# Designing a Minibinder for an Acidic, Aromatic Surface

Picture a protein surface where broad aromatic side chains lie beside a cluster of acids. Greasy patches reward burial and close packing; carboxylates demand charge or hydrogen bonds. A small binder has to satisfy both at once, and a side chain that suits one can be wasted on the other.

That was the problem posed by our target, a peptidase inhibitor family I36 protein from Streptomyces sp. 3213.3. Every structure and every verdict on binding in this talk was computed; nothing was measured at the bench.

Target sequence: MSPFASPAEQAGLTATETAALQNQVDRYLAQAGGKQMAANVIDLGGRSLMFVALPGESHPRDMTDEALVDHCALPVDYGYFCAYSRQSFTGSSIPMWNCTLYRIPWTANGSWVDNQTTGTVANFLDDSGVSRWNDDGAFNIDEDAPWYWVHWIKN

The binder was a 65-residue minibinder, with a loop at its N-terminus followed by three helices.

Starting design: GKYSANMTAEEFREYLEAQPPKSQLVIIRLFEQIEQPKVQKHLKILREFVKENGLEEEVEELAKQ

This is the structural model for those sequences.
């Protein structure tokens, strides 16, 4: 039994939803590594957190038993670059704020919102670490992002 | 194409019309809550888009999430 099942159920998930969430987290852990920190949060290393959405849901659930805040919950908090696992600003999310390299663990097309301080540029790096594009600075958005080649964001 | 704060009114309207419906609603919600000055000129266009497409109720429902 996952130590996170009870917190998830206390946050209002059914037993079926709790199992589905844990299965999704387990798939991300196998694919990308990291450590589970909460029912729907993975620490990807380097102060990078992924907030995991249940399959078929547009946004991560609010887990009231955790102090962890999804700064990518819409509307995106000021100061953050937010990457989303699916198009149209949906799916799992990774808030980015530390002006560092953040890994993109998804390969399907997703989306992003750059709500960092005005003019702060996010660089999009391929799997060799080469910057091939930048977003021309905050504020900016893309509802259809090419995670198949973008491996890192340097915000 | 991608959004740019330098878009003319016409370019921004075309950008909005090209977006999937889910993205349109999210973009409207985001821009109304974003305090950055770069987006203010596009807010008028967004409000017109909402009226023209009858999206007032949908936008209100997103605001409650």
């Amino acid at each position: 039994m996952s130590p996170f099942a009870s917190p998830a159920e206390q946050a209002g998930l059914t037993a079926t939803e709790t199992a589905a969430l844990q299965n999704q987290v387990d798939r991300y852990l196998a694919q990308a590594g990291g450590k589970q920190m909460a029912a729907n949060v993975i620490d990807l290393g380097g102060r990078s957190l992924m907030f995991v959405a249940l399959p078929g849901e547009s946004h991560p659930r609010d887990m009231t038993d955790e102090a962890l805040v999804d700064h990518c919950a819409l509307p995106v908090d000021y100061g953050y670059f937010c990457a989303y696992s699916r198009q149209s600003f949906t799916g799992s999310s990774i808030p980015m704020w530390n002006c560092t390299l953040y890994r993109i663990p998804w390969t399907a097309n997703g989306s992003w919102v750059d709500n960092q301080t005005t003019g702060t540029v996010a660089n999009f790096l391929d799997d060799s670490g080469v910057s091939r594009w930048n977003d021309d600075g905050a504020f900016n958005i893309d509802e259809d992002a090419p995670w198949y080649w973008v491996h890192w964001i340097k915000n | 194409g991608k959004y740019s704060a330098n878009m003319t009114a016409e370019e921004f309207r075309e950008y909005l019309e090209a977006q999937p419906p889910k993205s349109q609603l999210v973009i409207i919600r985001l821009f109304e809550q974003i305090e950055q000055p770069k987006v203010q000129k596009h807010l008028k266009i967004l409000r017109e888009f909402v009226k023209e497409n009858g999206l007032e109720e949908e936008v209100e429902e997103l605001a409650k999430q």

On the target, W112, W133, F89, F139 and I141 supplied the greasy character, and D135, D136, D142 and E143 the acidity. Each design below was compared with the parent, meaning the best design up to that point.

## Q to R at position 33

We began on the binder's helix 2, where Q33 rested against the target's P75. This design put arginine there, trading a neutral side chain for a longer, charged one.

With the parent as the baseline, the substitution kept predicted affinity for the target at baseline. The model found no dependable placement for R33, so the contacts cannot explain the tie. The parent stayed.

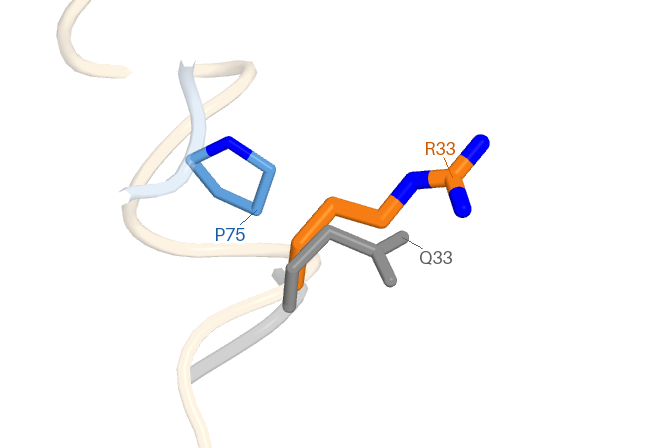
Close-up of Q33R, with the old side chain in gray, the new one in orange and the target's P75 in blue. Only one of the repeated predictions is pictured each time, with dashes for its possible hydrogen bonds; the text follows the consensus of the predictions, so the two can differ.

## V to G at position 39

V39, on helix 3, packed against the target's F139. Glycine removed that side chain altogether.

Judged against the parent, the substitution conferred no change in predicted binding. G39 made no steady contact, and K38 lost its contacts with A138. Elsewhere, the binder's Y15 and Q19 gained modelled hydrogen bonds to E143, which may have offset the loss. The parent was kept.

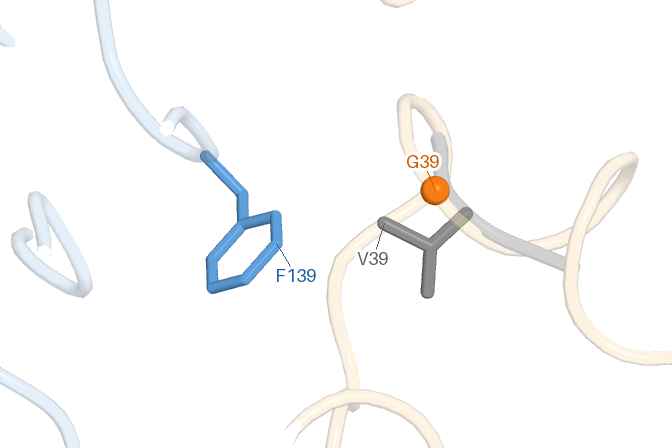
Close-up of V39G beside the target's F139.

## Y to S at position 3, with I to F at position 27

Y3 sat in the N-terminal loop, its backbone hydrogen-bonded to the target's N140 and its side chain packed on N140 and I141. I27, on helix 2, packed on F89 and I141. This design changed both, to serine and phenylalanine.

The predicted binding call for the pair was a loss. Neither new residue had a trustworthy placement. Serine is too small to replace a tyrosine ring, which may have contributed, but the two effects cannot be separated. The parent stood.

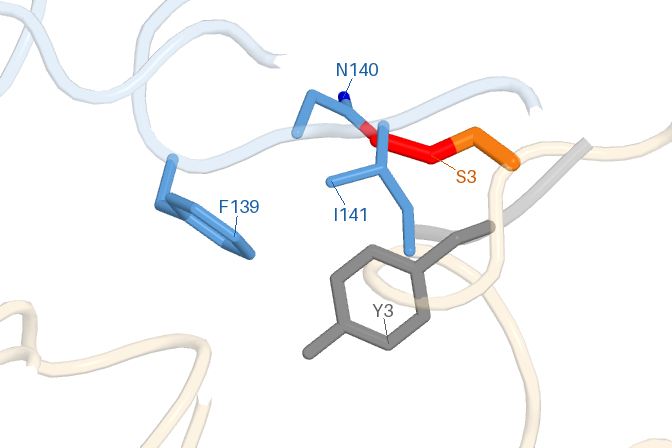
Close-up of Y3S with the target's F139, N140 and I141.

## Y to I at position 3, with K to V at position 22

Position 3 changed again, this time to isoleucine, which is greasy but not aromatic. Alongside it, K22 on helix 2, which packed on the target's S88, became valine.

With both substitutions made, the binder was expected to grip the target more loosely than the parent did. Again the model placed neither new side chain with confidence. Loss of the tyrosine's ring and hydroxyl is a possible reason, though K22V may share the blame. The design was set aside.

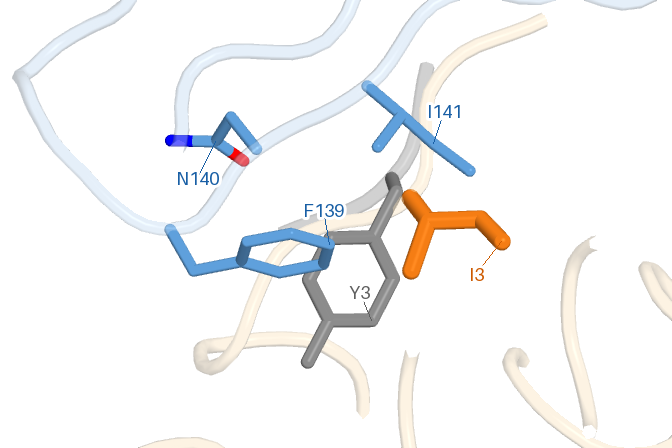
Close-up of Y3I with the target's F139, N140 and I141.

## P to M at position 20, with R to K at position 29

P20, in the loop between helices 1 and 2, packed on the target's E143. R29, on helix 2, only grazed P75. They became methionine and lysine.

The pair likely made the binder, relative to the parent, neither tighter nor looser, by prediction. M20 moved over to Q87, and K29 had no steady contact. More surprisingly, Q36 lost its hydrogen bonds to N115, Q116 and T118 without a predicted penalty, a hint that those bonds counted for little. The parent was unchanged.

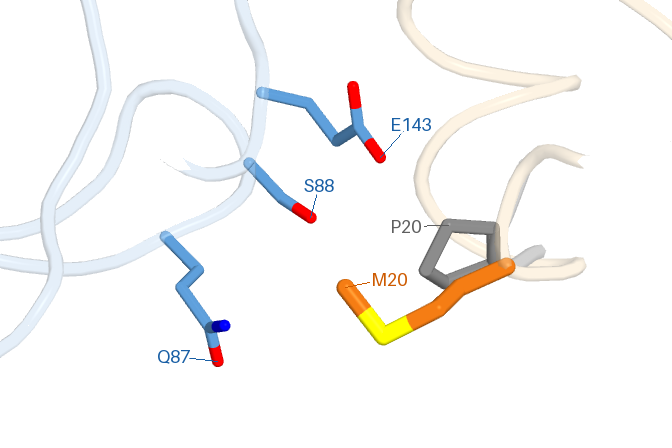
Close-up of P20M with the target's Q87, S88 and E143.

## V to F at position 26, with F to Y at position 31

Both positions lay on helix 2. V26 packed on the target's L74 and F89, and F31 on F139. The first gained a ring; the second gained a hydroxyl.

With the parent as the baseline, the pair lowered predicted affinity for the target. Neither side chain had a reliable modelled position. Extra bulk at 26 or added polarity at 31 could have disturbed the greasy packing, but the design does not say which. The parent remained.

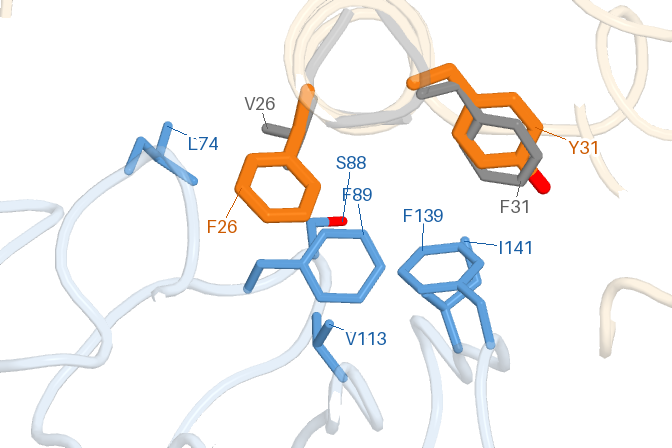
Close-up of V26F and F31Y with the target's L74, S88, F89, V113, F139 and I141.

## S to N at position 23, with Q to M at position 33

S23, on helix 2, hydrogen-bonded to the target's S88 and packed on E143. Q33 still lay against P75. Here they became asparagine and methionine.

Judged against the parent, the pair conferred no change in predicted binding. N23 kept the bond to S88, and M33 kept the contact with P75. Both replacements could do the old residues' main jobs, which fits the tie. Neither was carried forward.

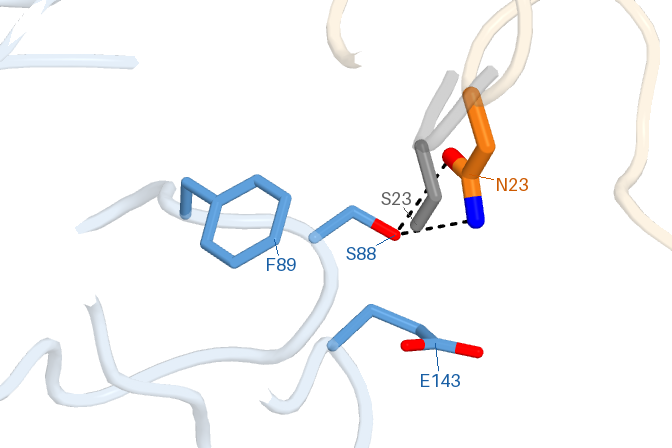
Close-up of S23N with the target's S88, F89 and E143.

## K to Y at position 2, with A to L at position 9

K2, in the N-terminal loop, packed on the target's W133 and D142 and formed a salt bridge with D142. A9, on helix 1, made no steady contact. The substitutions were tyrosine and leucine.

The predicted binding call for the pair was a gain, and a large one. Y2 packed on W112, W133, D135 and N140 and hydrogen-bonded to D136. The neighboring S4 gained hydrogen bonds to D136 and N140, while A5 paired with F139 through the backbone. A tyrosine can stack on tryptophan and still hydrogen-bond to an acid, which probably mattered more than the lost charge pair. L9 touched nothing steadily, but its share was not tested alone. This design became the new parent.

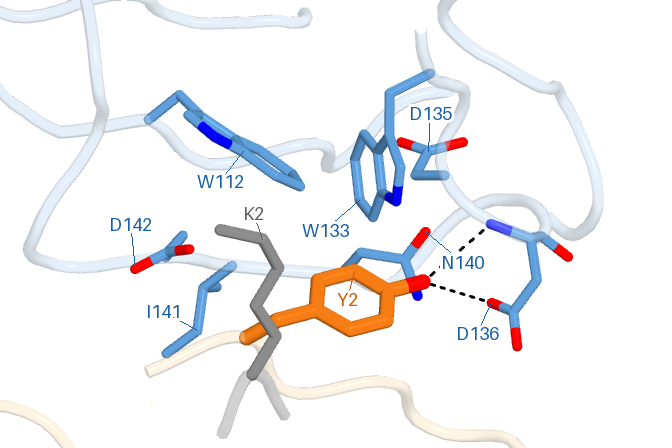
Close-up of K2Y with the target's W112, W133, D135, D136, N140, I141 and D142.

## Y to N at position 3, with S to L at position 4

In the new parent, Y3 packed on the target's F139 and I141 and paired with I141 through the backbone. S4 hydrogen-bonded to D136 and N140. This design replaced them with asparagine and leucine.

Once both substitutions were made, the binder was predicted to grip the target far more loosely than the parent did. No confident arrangement emerged for either residue. Leucine's side chain cannot hydrogen-bond, and asparagine has no ring, so either change could have hurt. The parent held.

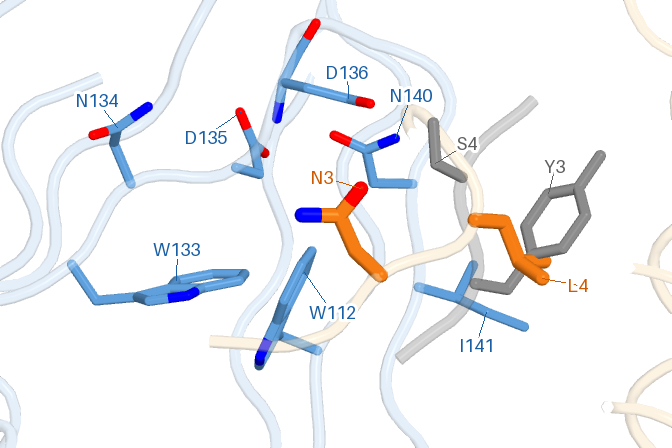
Close-up of Y3N and S4L, laid onto the earlier design's pose, with the target's W112, W133, N134, D135, D136, N140 and I141.

## Y to I at position 3, with Q to L at position 36

Isoleucine returned at position 3, now in the new parent. Its partner was leucine at position 36, in the loop between helices 2 and 3, where Q36 hydrogen-bonded to the target's N115 and T118.

The pair likely made the binder, relative to the parent, a much looser one, according to the model. Neither new residue could be placed with confidence. Isoleucine had now appeared in two losing pairs, consistent with a need for tyrosine, though neither pair isolated it. The parent was retained.

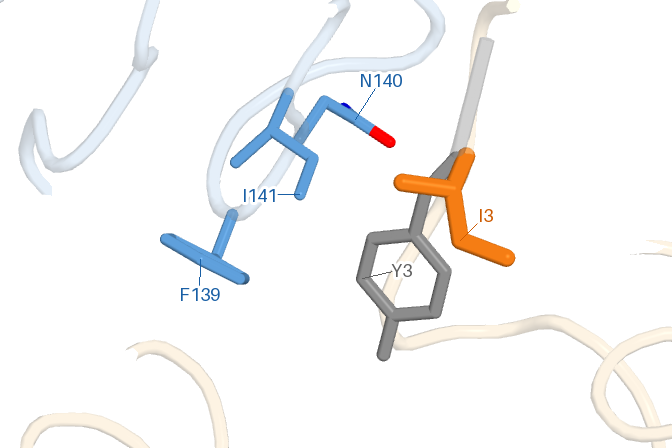
Close-up of Y3I with the target's F139, N140 and I141.

## S to A at position 4

This design made one change: S4, with its hydrogen bonds to the target's D136 and N140, became alanine. In effect, it removed a single hydroxyl.

With the parent as the baseline, the substitution sharply lowered predicted affinity for the target. The model gave no dependable pose for A4. Because nothing else changed, the loss belonged to this position, and the missing hydroxyl is the likely cause. Serine stayed.

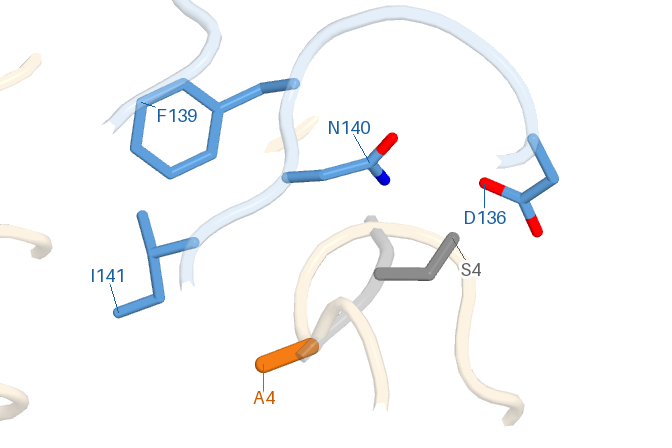
Close-up of S4A, laid onto the earlier design's pose, with the target's D136, F139, N140 and I141.

## Y to K at position 2, with N to Q at position 6

Lysine came back at position 2, replacing the tyrosine that packed on W112 and W133 and hydrogen-bonded to D136. In the same loop, N6, which also hydrogen-bonded to D136, became glutamine.

Judged against the parent, the pair conferred greatly diminished predicted binding. Neither side chain was placed reliably. Losing the aromatic ring at position 2 is a plausible reason, but the longer side chain at position 6 may have contributed. The parent kept both original residues.

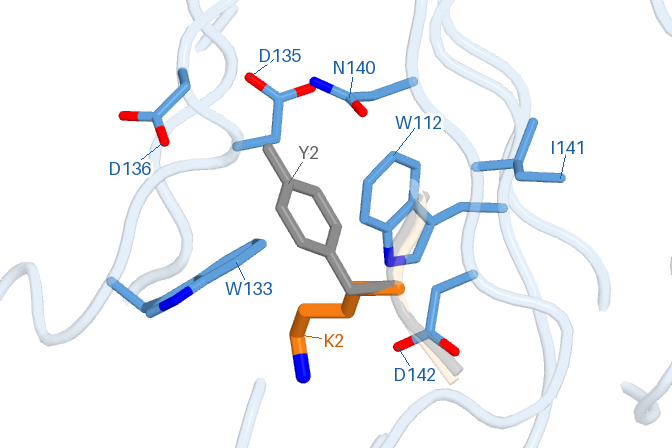
Close-up of Y2K with the target's W112, W133, D135, D136, N140, I141 and D142.

## Y to W at position 3, with Y to R at position 15

Y3 packed on the target's F139 and I141, and this time its replacement was also aromatic. Y15, on helix 1, lightly brushed I141 and E143; it became arginine.

The predicted binding call for the pair was a large loss. W3 kept its backbone pairing and its packing on I141, and even gained a hydrogen bond to E143. However, it no longer packed on F139, S4 lost its bond to N140, and A5 lost its packing on F139. Tryptophan's greater size may have upset the loop, though R15 made no steady contact and could also have played a part. The parent survived.

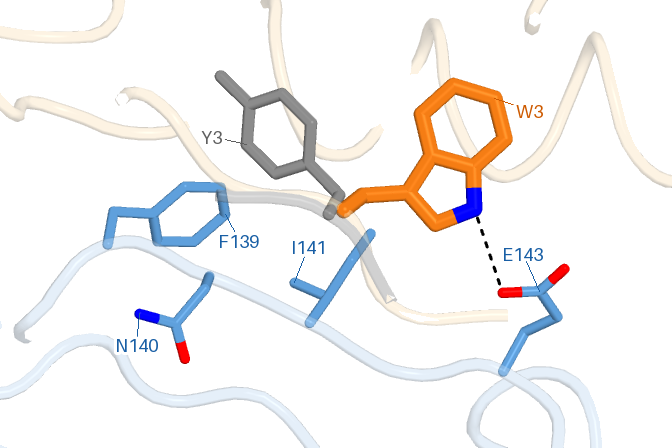
Close-up of Y3W with the target's F139, N140, I141 and E143.

## Q to N at position 36

Back in the loop after helix 2, Q36 hydrogen-bonded to the target's N115 and T118. Asparagine kept the amide but shortened the side chain.

Once the substitution was made, the binder was predicted to grip the target more tightly than the parent did. Yet N36 only skimmed T118 and F139. The gains lay elsewhere: G1's backbone bonded to D142, V26 packed on S88, and L30 packed on F89. How a shorter residue at 36 brought these about, the contacts do not show. N36 was carried forward.

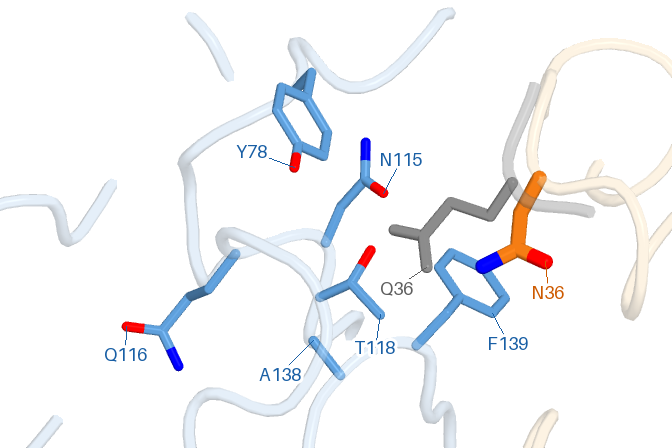
Close-up of Q36N with the target's Y78, N115, Q116, T118, A138 and F139.

## R to K at position 47

R47, on helix 3, had no steady contact with the target. Lysine preserved its positive charge.

The substitution likely made the binder, relative to the parent, neither tighter nor looser, by prediction. K47 touched nothing steadily either, so a like-for-like change away from the interface had little to alter. The parent was unchanged.

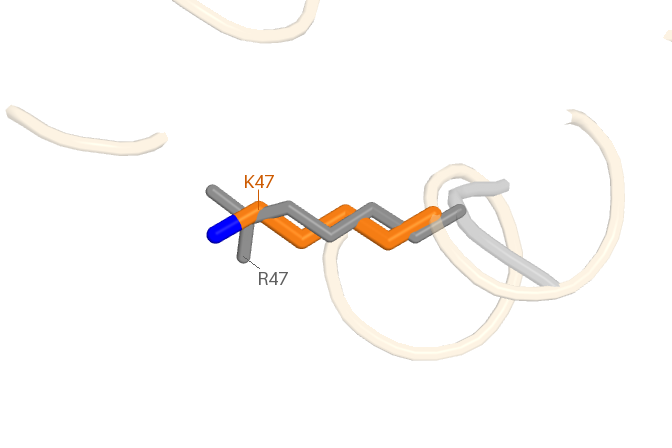
Close-up of R47K, where no target residue is close enough to be drawn.

## L to W at position 30, with Q to L at position 33

Helix 2 came up once more. L30 packed on the target's F89 and I141, and Q33 on P75. They became tryptophan and leucine.

With the parent as the baseline, the pair lowered predicted affinity for the target. L33 still met P75, but W30 packed on L74, P75 and V113 instead of F89 and I141. The larger ring probably could not fill leucine's place, though Q33L was not tested alone. The parent stayed.

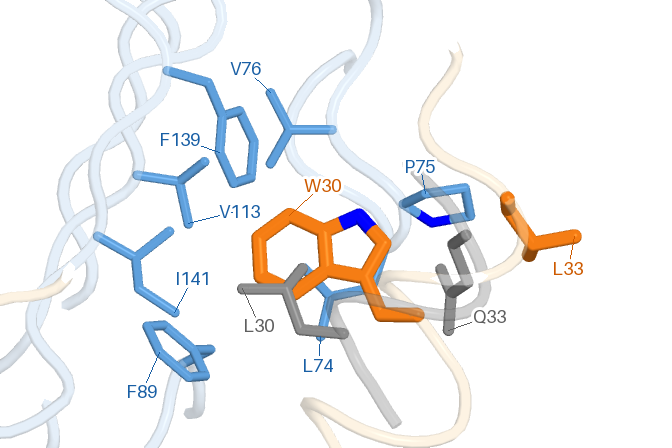
Close-up of L30W and Q33L with the target's L74, P75, V76, F89, V113, F139 and I141.

## Q to R at position 19, with V to A at position 50

Q19, in the loop after helix 1, barely reached the target's E143. V50, on helix 3, had no steady contact. They became arginine and alanine.

Judged against the parent, the pair conferred improved predicted binding. R19 formed a salt bridge with E143, a natural match of opposite charges and the likeliest reason. A50 remained without steady contact, though its contribution was not isolated. Both substitutions were kept.

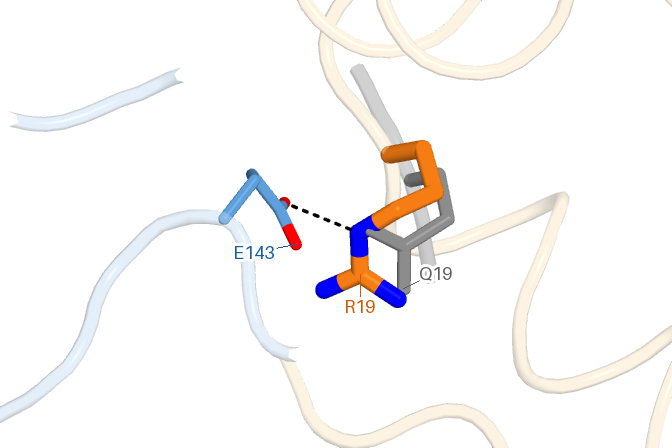
Close-up of Q19R with the target's E143.

## The best design

This last design was the best overall, and predicted to bind far better than the starting one. It carried K2Y, A9L, Q19R, Q36N and V50A.

Final design: GYYSANMTLEEFREYLEARPPKSQLVIIRLFEQIENPKVQKHLKILREFAKENGLEEEVEELAKQ

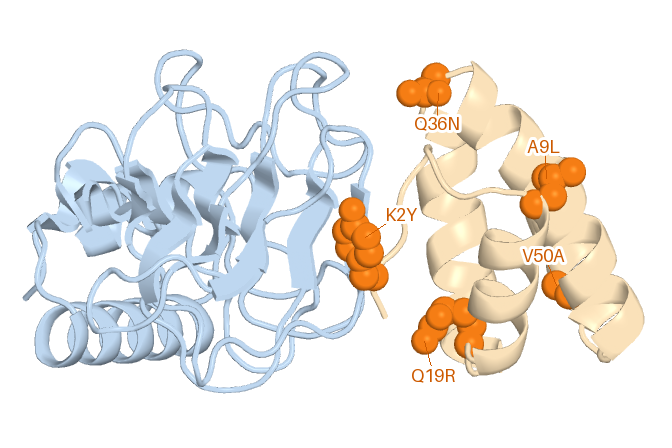
The whole final complex, with the target in pale blue, the binder in pale orange and the side chains that differ from the start as orange spheres.

## What this target wants from a binder

The predictions favored an N-terminal loop that handled grease and acid together. At position 2 they favored tyrosine, set against W112 and W133 and hydrogen-bonded to D136; lysine did worse there, though always with a second change alongside. At position 3, tyrosine outlasted serine, isoleucine, asparagine and tryptophan, again only in paired tests. Position 4 gave the clearest lesson: it needed serine's hydroxyl near D136 and N140, and alanine alone was costly.

Helix 2 called for greasy side chains of the right size. Leucine at 30 and the original valine and phenylalanine at 26 and 31 were favored over the bulkier or more polar versions tried, with the doubt that paired changes leave. Position 33, against P75, tolerated arginine, and methionine in a pair.

Near E143, a positive charge at position 19 looked worthwhile. At 36, short, polar asparagine was favored, for reasons still unclear. The changes to avoid were those that stripped the N-terminal loop of its rings or its hydroxyl, or forced extra bulk into packing that already fitted.